The target is an oxidoreductase C-terminal domain-containing protein from Streptomyces.

Target sequence: MVLDRAVLGEAQIAGLGRDHDRTTVLGDPATDAFSVLRFKNGRLTCVESVNAPGDHIAARRVLASGNTPGPAEAAEDGFSLRDWAAHTT

Starting antibody Fv, numbered sequentially along each chain (H: heavy, L: light; target residues take no prefix): VH: DVKLVESGGGLVKLGGSLKLSCAASGFTFSYYRMSWVRQTPEKRLELVAVINSVGDHEYYPDTVKGRFTISRDNAQNTLYLQMSSLKSEDTALYYCARISVSYYYAPAYWGQGTTLTVSS VL: DVVMTQTPLSLPVSLGDQASISCRSSQSVVNINGNTYLHWYLQKPGQSPKLLIYKVSNLASGVPDRFSGSGSGTDFTLKISRVEAEDLGVYFCSQYSRNSQTFGGGTKLEIK

In silico complex, binder last:
């Protein structure tokens, strides 16, 4: 199996609790720069960023504040985790 | 379709208290930030309160801070505004609104409002 | 708080005229990432406000292209190239760039 994390390059993880019931992807995995947002019961709990350091920095601020997007908000056109952080933290 | 229906408005004496409700349907309520916005008799629009999706982060402008409390019951799809120490300048039409990311945090979905009148 | 000032307060027009409404903020409404969350609403009589333009210049869904928005920093403008009867009402600008929202005082677009 060659499509593991080593194939995806450097990954950065913000948050705890990999138990989740919903996932949203930001960016384009085909370009190897993207983030995976994981939710449990409507609350963002973890962000894994691959070659997207701006998202990782924003994720740390958003998770620390607790003022997180909902899953549907994160899936809306034009959603940016960086802009969410700037608007809410 | 997003539907927001406010209720609980009425006539209240100076210094009194009142709780407004907003029933939400047509979307997953627990995933969205919500707000209360009021329109004064002079037709000015003023933000009253914002609450995040899980209900643990609130914002209030100074004009109402300490007197008003926004809350939500995600199991009942209901937004609330508890108002106390009411003043004449609190007389307004109170709207419930959902904040939209696709419109860059504009409150894009509004109810029809419920009227609060504060009398002496 | 950011104070939003609209001019004029009342704008009488004839149908087919061009209309222009100004909105100015007491301080910059550009966020730390360089985004300007300046929006415009139209409130028709007896209705709640409806979003017309978001993020300075983007038309909300269903808004005809005779509407346009422009501006930067502290000075913003809404224009209507050819006013129609359905455009009459009160226009509000608003900002939401700093975790709080404030609105302009409104501009009433009405028939001469």

Every structure and outcome here is computed, and no affinity has been measured.

The first variant combines H:Y31D and L:N33D. H:Tyr31, in CDR-H1, rests on Pro71 and Ala72, while L:Asn33, in CDR-L1, hydrogen bonds to Asp83 and the Arg82 backbone. The predicted effect on binding, judged against the starting design, is neutral, and neither mutation is kept.

H:Asp31 stays against Pro71 and Ala72 and adds a salt bridge to Arg22. L:Asp33, however, trades its hydrogen bonds for a contact with Ala86 and puts a negative charge beside Asp83, which also loses its bond to L:Tyr37. A favorable charge pair and an unfavorable one may be cancelling.

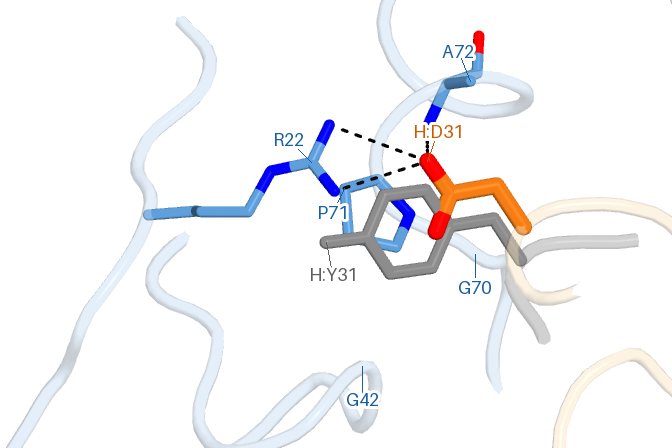
H:Y31D near Arg22, Pro71 and Ala72, with the old side chain in gray, the new one in orange and target residues in blue. Only one of the repeated predictions is pictured each time, with dashes for its possible hydrogen bonds; only those that persist from model to model count as bonds in the text.

The next variant pairs L:N33D, again replacing a partner of Arg82 and Asp83, with H:E58T in CDR-H2, where H:Glu58 makes no consistent contact with the target. Following these mutations, the antibody is predicted to bind far less tightly, so both are dropped.

The model cannot place the antibody reliably, leaving no contacts to interpret. Repulsion from Asp83 may contribute, as may an indirect effect of H:Thr58, but we cannot separate them.

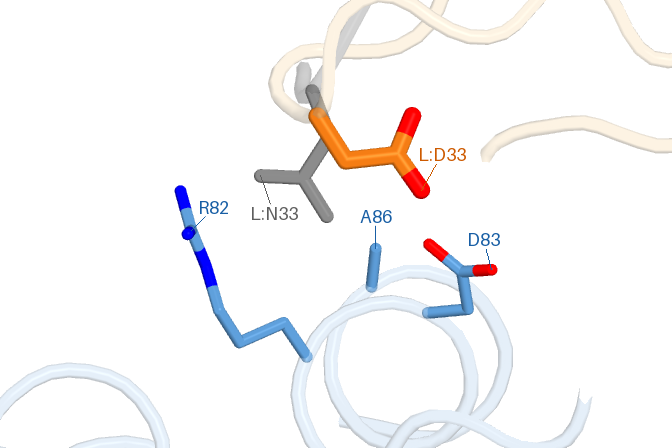
L:N33D with Arg82, Asp83 and Ala86.

H:Y105T and L:Y96D replace an aromatic residue in each CDR3. H:Tyr105 lies against Trp84 and His87, and L:Tyr96 touches His87 and hydrogen bonds to it through its own backbone. In the prediction, this variant may well bind less tightly than the starting design, which stays in place.

H:Thr105 reaches His87 but no longer Trp84. L:Asp96 keeps its contacts and adds a hydrogen bond to His87, while L:Asn33 loses its bond to Asp83. Small polar side chains probably cover this aromatic patch less well than the tyrosines, though either mutation could be responsible.

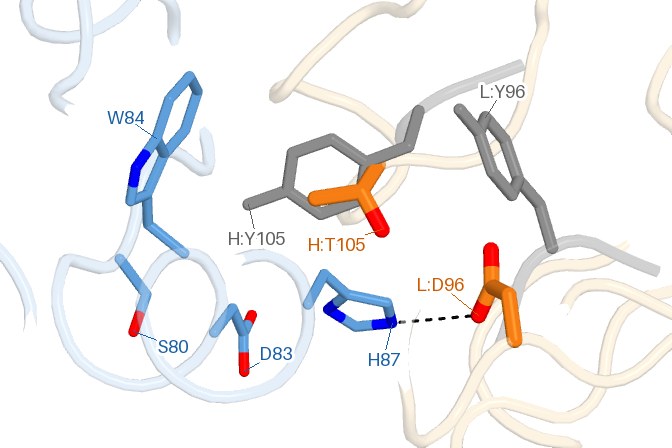
H:Y105T and L:Y96D with Asp83, Trp84 and His87.

L:N35Y changes a CDR-L1 asparagine that hydrogen bonds to Asp83. The computed effect on binding is a reduction, and the asparagine stays.

L:Tyr35 only grazes Asp83. L:Tyr37 moves into closer contact with that residue and L:Asn99 gains a bond to the Thr88 backbone, but these do not compensate. The short amide seems to present a donor to the carboxylate at a distance the much longer tyrosine cannot match.

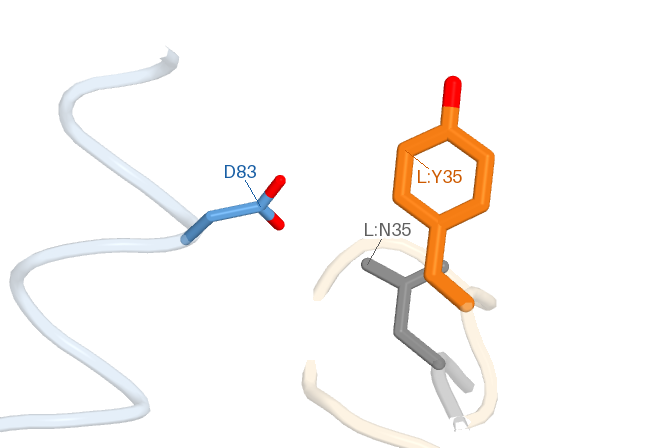
L:N35Y with Asp83.

H:R33Q comes together with L:N33M. H:Arg33 leans on Trp84 and bonds through its backbone to Glu73, and L:Asn33 has its hydrogen bonds to Arg82 and Asp83. With these mutations, the antibody is expected to bind about as tightly as before, and neither is adopted.

H:Gln33 keeps the Trp84 contact but not the Glu73 bond, L:Met33 lies along Arg82, and H:Asn52 picks up a hydrogen bond to Asn67. The new contacts may offset the lost ones. At L:33, methionine at least brings no negative charge to Asp83.

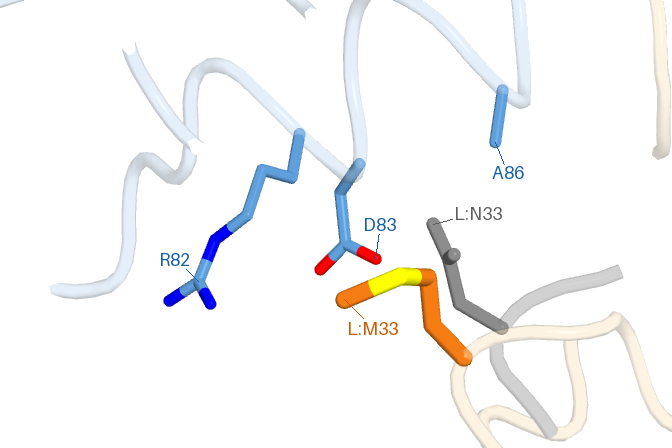
L:N33M with Arg82, Asp83 and Ala86.

H:N52Y enlarges a CDR-H2 residue that only brushes Gly66 and Asn67. By the model's reckoning, this variant may well bind far less tightly than the starting design, and it is discarded.

No dependable binding arrangement emerges, so the contacts offer no explanation. Plausibly there is too little room for a ring against this target loop, or the asparagine helps shape CDR-H2. A residue that makes little contact is not necessarily free to change.

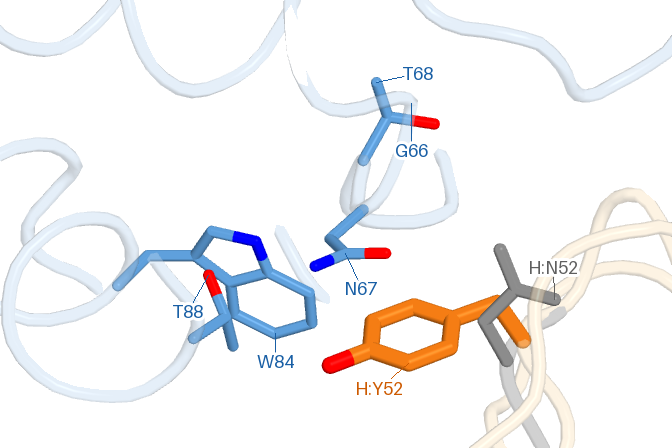
H:N52Y with Gly66, Asn67, Thr68, Trp84 and Thr88.

H:Y31D now appears by itself, removing the ring that rests on Pro71 and Ala72. The predicted effect on binding is an improvement, and this becomes the best design so far.

H:Asp31 touches only Ala72, and the earlier salt bridge to Arg22 is absent, so the contacts do not account for the gain. A longer-range attraction to that arginine is possible. The result also suggests that L:N33D was cancelling a benefit in the first variant.

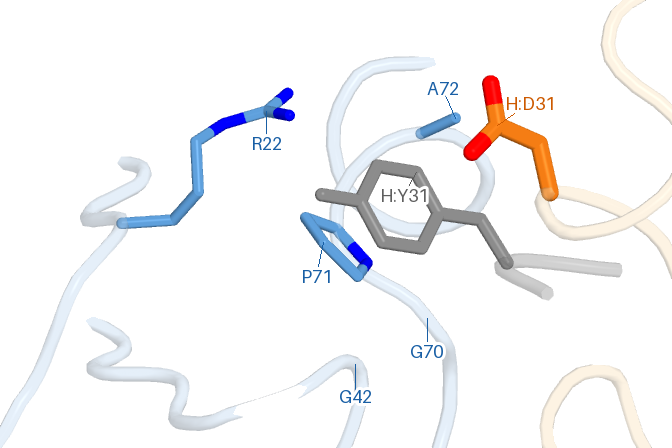
H:Y31D with Arg22, Gly70, Pro71 and Ala72.

On that background, H:D31E and H:V101L each add a carbon to a side chain. H:Asp31 touches Ala72, and H:Val101, in CDR-H3, sits among Glu73, Glu76, Phe79 and Trp84. Following these mutations, the antibody is predicted to bind more tightly than the best design so far, and both are carried forward.

H:Glu31 forms a salt bridge to Arg22, contacts Pro71 and Ala72, and bonds to the Ala72 backbone. H:Leu101 lies against Glu73, Phe79 and Trp84, with a bond from its backbone to Glu76. That glutamate also gains a salt bridge to H:Arg98 and a hydrogen bond and packing from H:Tyr32. Extra reach probably suits both sites, although the credit cannot be divided.

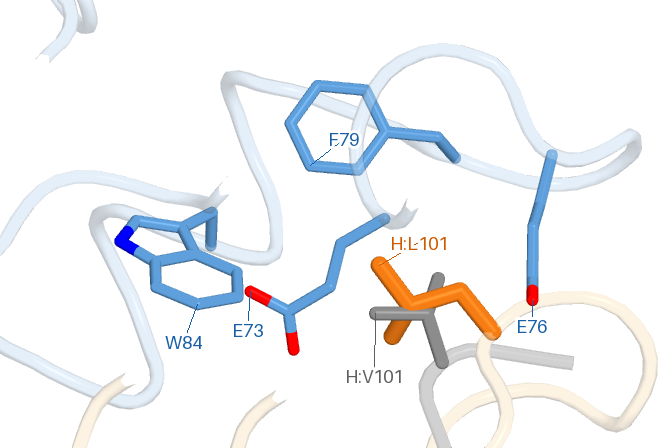
H:V101L with Glu73, Glu76, Phe79 and Trp84.

H:L101M is then combined with L:S97N. H:Leu101 fills the space by Glu73, Phe79 and Trp84, whereas L:Ser97, in CDR-L3, hardly reaches His87. As modelled, this variant may well bind more tightly still, and it becomes the best design so far.

H:Met101 keeps the leucine's contacts and also lies against Glu76. L:Asn97 hydrogen bonds to His87, and its neighbors L:Arg98 and L:Asn99 make backbone-mediated bonds to the same residue, while H:Arg33 gives up a salt bridge to Glu73. The gain could come from a flexible hydrophobic chain fitting better, from CDR-L3 closing around His87, or from both.

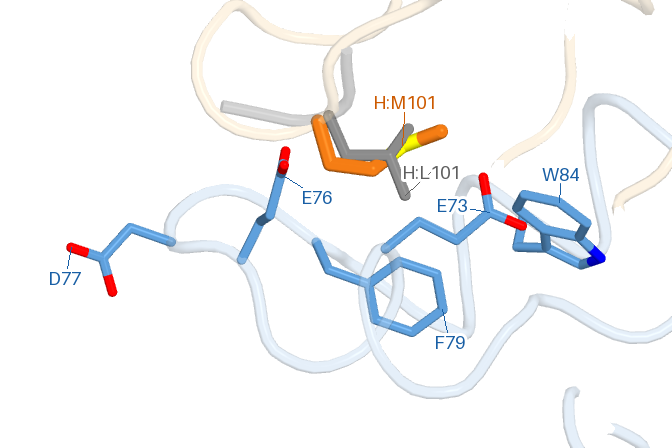
H:L101M with Glu73, Glu76, Phe79 and Trp84.

The next pair is H:Y32K and H:V54T. H:Tyr32 spans Ala72, Glu73 and Glu76 and hydrogen bonds to Glu76, while H:Val54 rests against Arg43. Judged against the best design so far, the predicted effect on binding is a large reduction, so neither is kept.

Despite its complementary charge, H:Lys32 makes only marginal contact with Glu76, and H:Glu31 loses its hold on Pro71 and on the backbone of Ala72 and Glu73. H:Thr54 still touches Arg43 and adds Gly42. This points to the missing ring, which may seat CDR-H1 on the target helix, but the threonine is not tested separately.

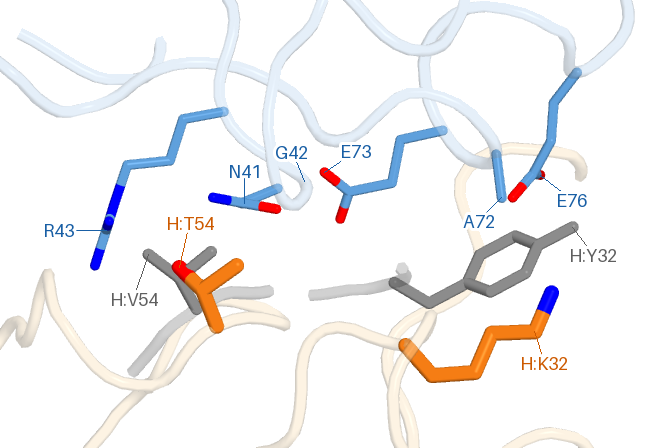
H:Y32K and H:V54T with Gly42, Arg43, Ala72, Glu73 and Glu76.

H:V54I and L:R98E alter the valine against Arg43 and a CDR-L3 arginine whose backbone bonds to His87. After these mutations, the antibody is expected to bind about as tightly as the best design so far, which is retained.

H:Ile54 contacts Gly42 and Arg43, much as threonine does, with no evident benefit. L:Glu98 preserves the bond to His87, probably because a main-chain interaction can survive even a reversal of side-chain charge.

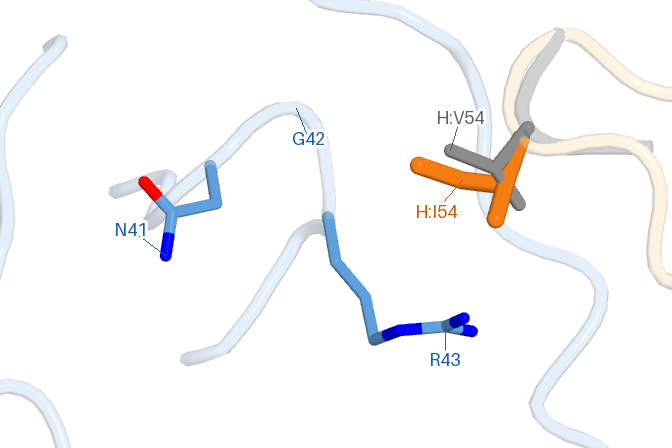
H:V54I with Asn41, Gly42 and Arg43.

H:Y32N and L:Y96Q exchange tyrosines for amides, one lying across Ala72, Glu73 and Glu76 and the other against His87. The prediction is that this variant may well bind less tightly than the best design so far, and it is set aside.

Both new side chains are left with only glancing contacts. H:Glu31 again loses its backbone bond to Glu73, and H:Tyr104 comes away from Gly78. The amides can hydrogen bond but apparently cannot replace a ring's broad surface. This agrees with the earlier replacements at both positions, though each came with a second mutation.

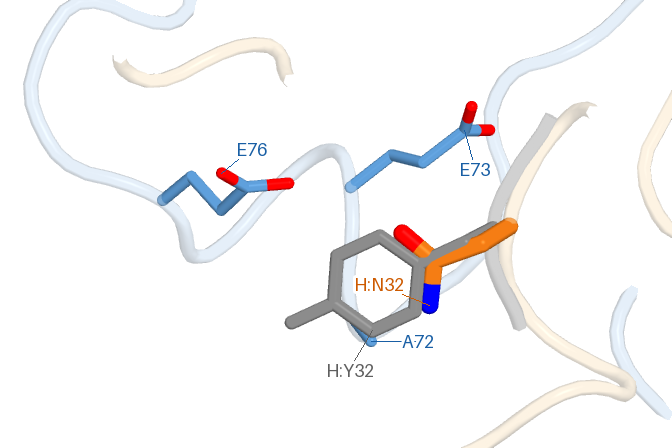
H:Y32N with Ala72, Glu73 and Glu76.

H:D56S replaces the aspartate that forms a salt bridge with Arg43, and H:S102T changes a CDR-H3 serine bonded through side chain and backbone to Glu76 and the Asp77 main chain. The computed effect on binding is neutral, and the design stays as it is.

H:Ser56 merely skims Arg43 and Gly66, and H:Thr102 keeps only its backbone bond to Glu76. Meanwhile H:Ser53 bonds to the Gly70 backbone and L:Asn31 meets His87. Either these compensate, or the lost interactions matter less than their appearance suggests.

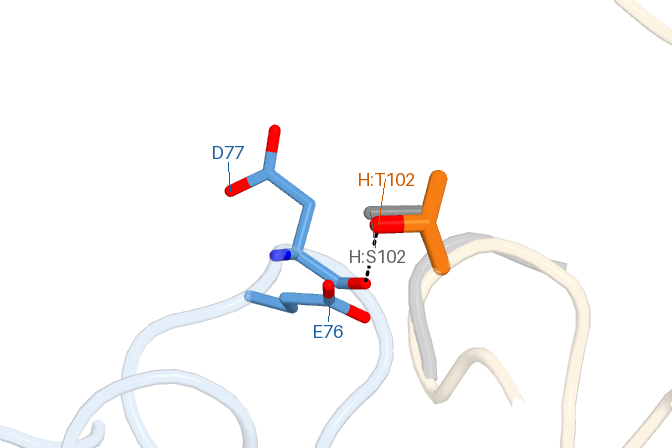
H:S102T with Glu76 and Asp77.

H:E31D comes with H:S102D. H:Glu31 bridges to Arg22 and holds the stretch from Pro71 to Glu73, while H:Ser102 bonds to Glu76 and Asp77. Following these mutations, the antibody is predicted to bind far less tightly, and both are rejected.

H:Asp31 retains the salt bridge and the Ala72 contact but loses the rest. H:Asp102 keeps some hydrogen bonds, yet sets a carboxylate next to both Glu76 and Asp77. Repulsion there is the likelier main cause, since an earlier design accommodates H:Asp31 well, though the shorter reach at H:31 may add to the loss.

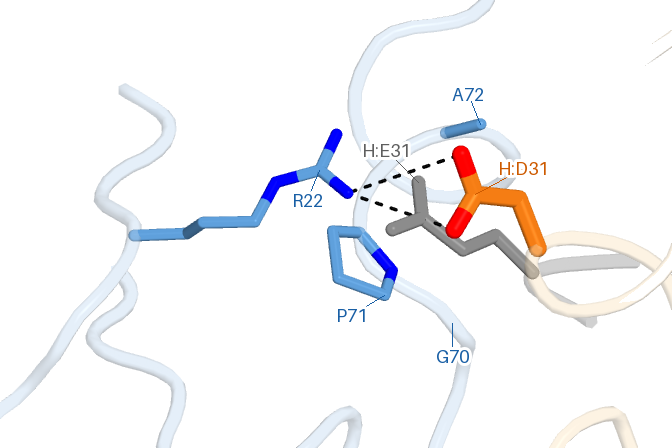
H:E31D with Arg22, Gly70, Pro71 and Ala72.

L:N99F replaces a CDR-L3 asparagine that hydrogen bonds to the His87 backbone. Taken alone, it may well leave predicted binding level with the best design so far, and it is not adopted.

L:Phe99 lies against His87 and Thr88, and L:Arg98 gains a bond to the Thr89 backbone. These contacts appear to make a roughly even trade for the asparagine's hydrogen bonds.

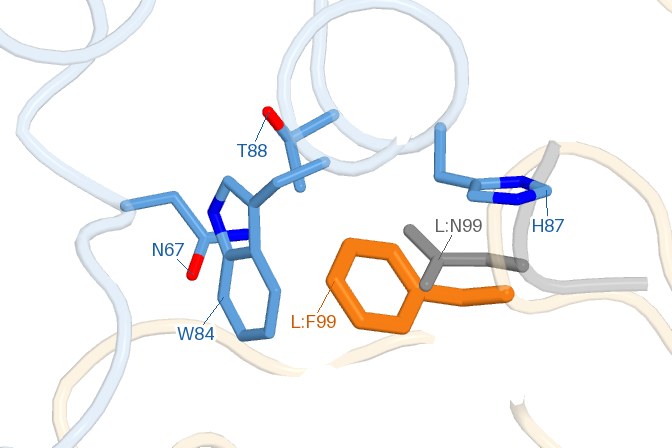
L:N99F with Asn67, Trp84, His87 and Thr88.

The best design overall carries H:Y31E, H:V101M and L:S97N relative to the start. It has a confidently modelled interface and is predicted to bind far more tightly than the starting antibody.

Its sequence is: VH: DVKLVESGGGLVKLGGSLKLSCAASGFTFSEYRMSWVRQTPEKRLELVAVINSVGDHEYYPDTVKGRFTISRDNAQNTLYLQMSSLKSEDTALYYCARISMSYYYAPAYWGQGTTLTVSS VL: DVVMTQTPLSLPVSLGDQASISCRSSQSVVNINGNTYLHWYLQKPGQSPKLLIYKVSNLASGVPDRFSGSGSGTDFTLKISRVEAEDLGVYFCSQYNRNSQTFGGGTKLEIK

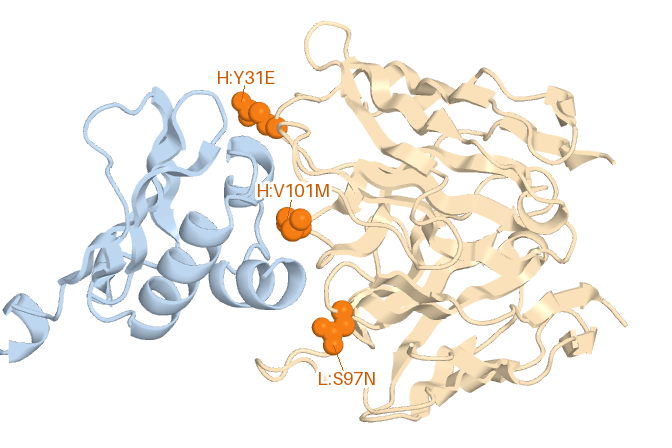
The whole final complex, with the target in pale blue, the antibody in pale orange and side chains that differ from the start as orange spheres.

For this target, the predictions favor an acidic residue at H:31, with glutamate reaching both Arg22 and the helix at Pro71 to Glu73, and a tyrosine beside it at H:32. They favor a long hydrophobic side chain at H:101 against Phe79 and Trp84, and a small, uncharged hydroxyl residue at H:102. Glu76 is held by these CDR-H3 residues along with H:Tyr32, H:Arg98 and H:Ser100. Asp83 suits the neutral donors of CDR-L1, particularly L:Asn35. Around Trp84 and His87, the preferred set is tyrosine at H:105 and L:96 with an amide at L:97. Several of these preferences rest on paired mutations and are correspondingly less certain.

The predictions disfavor negative charge at H:102 or L:33, where it meets target carboxylates, tyrosine at H:52 or L:35, and polar, nonaromatic replacements for the tyrosines at H:32, H:105 and L:96. They leave more latitude at H:56, L:98 and L:99, and for isoleucine at H:54, without showing a gain at any of them.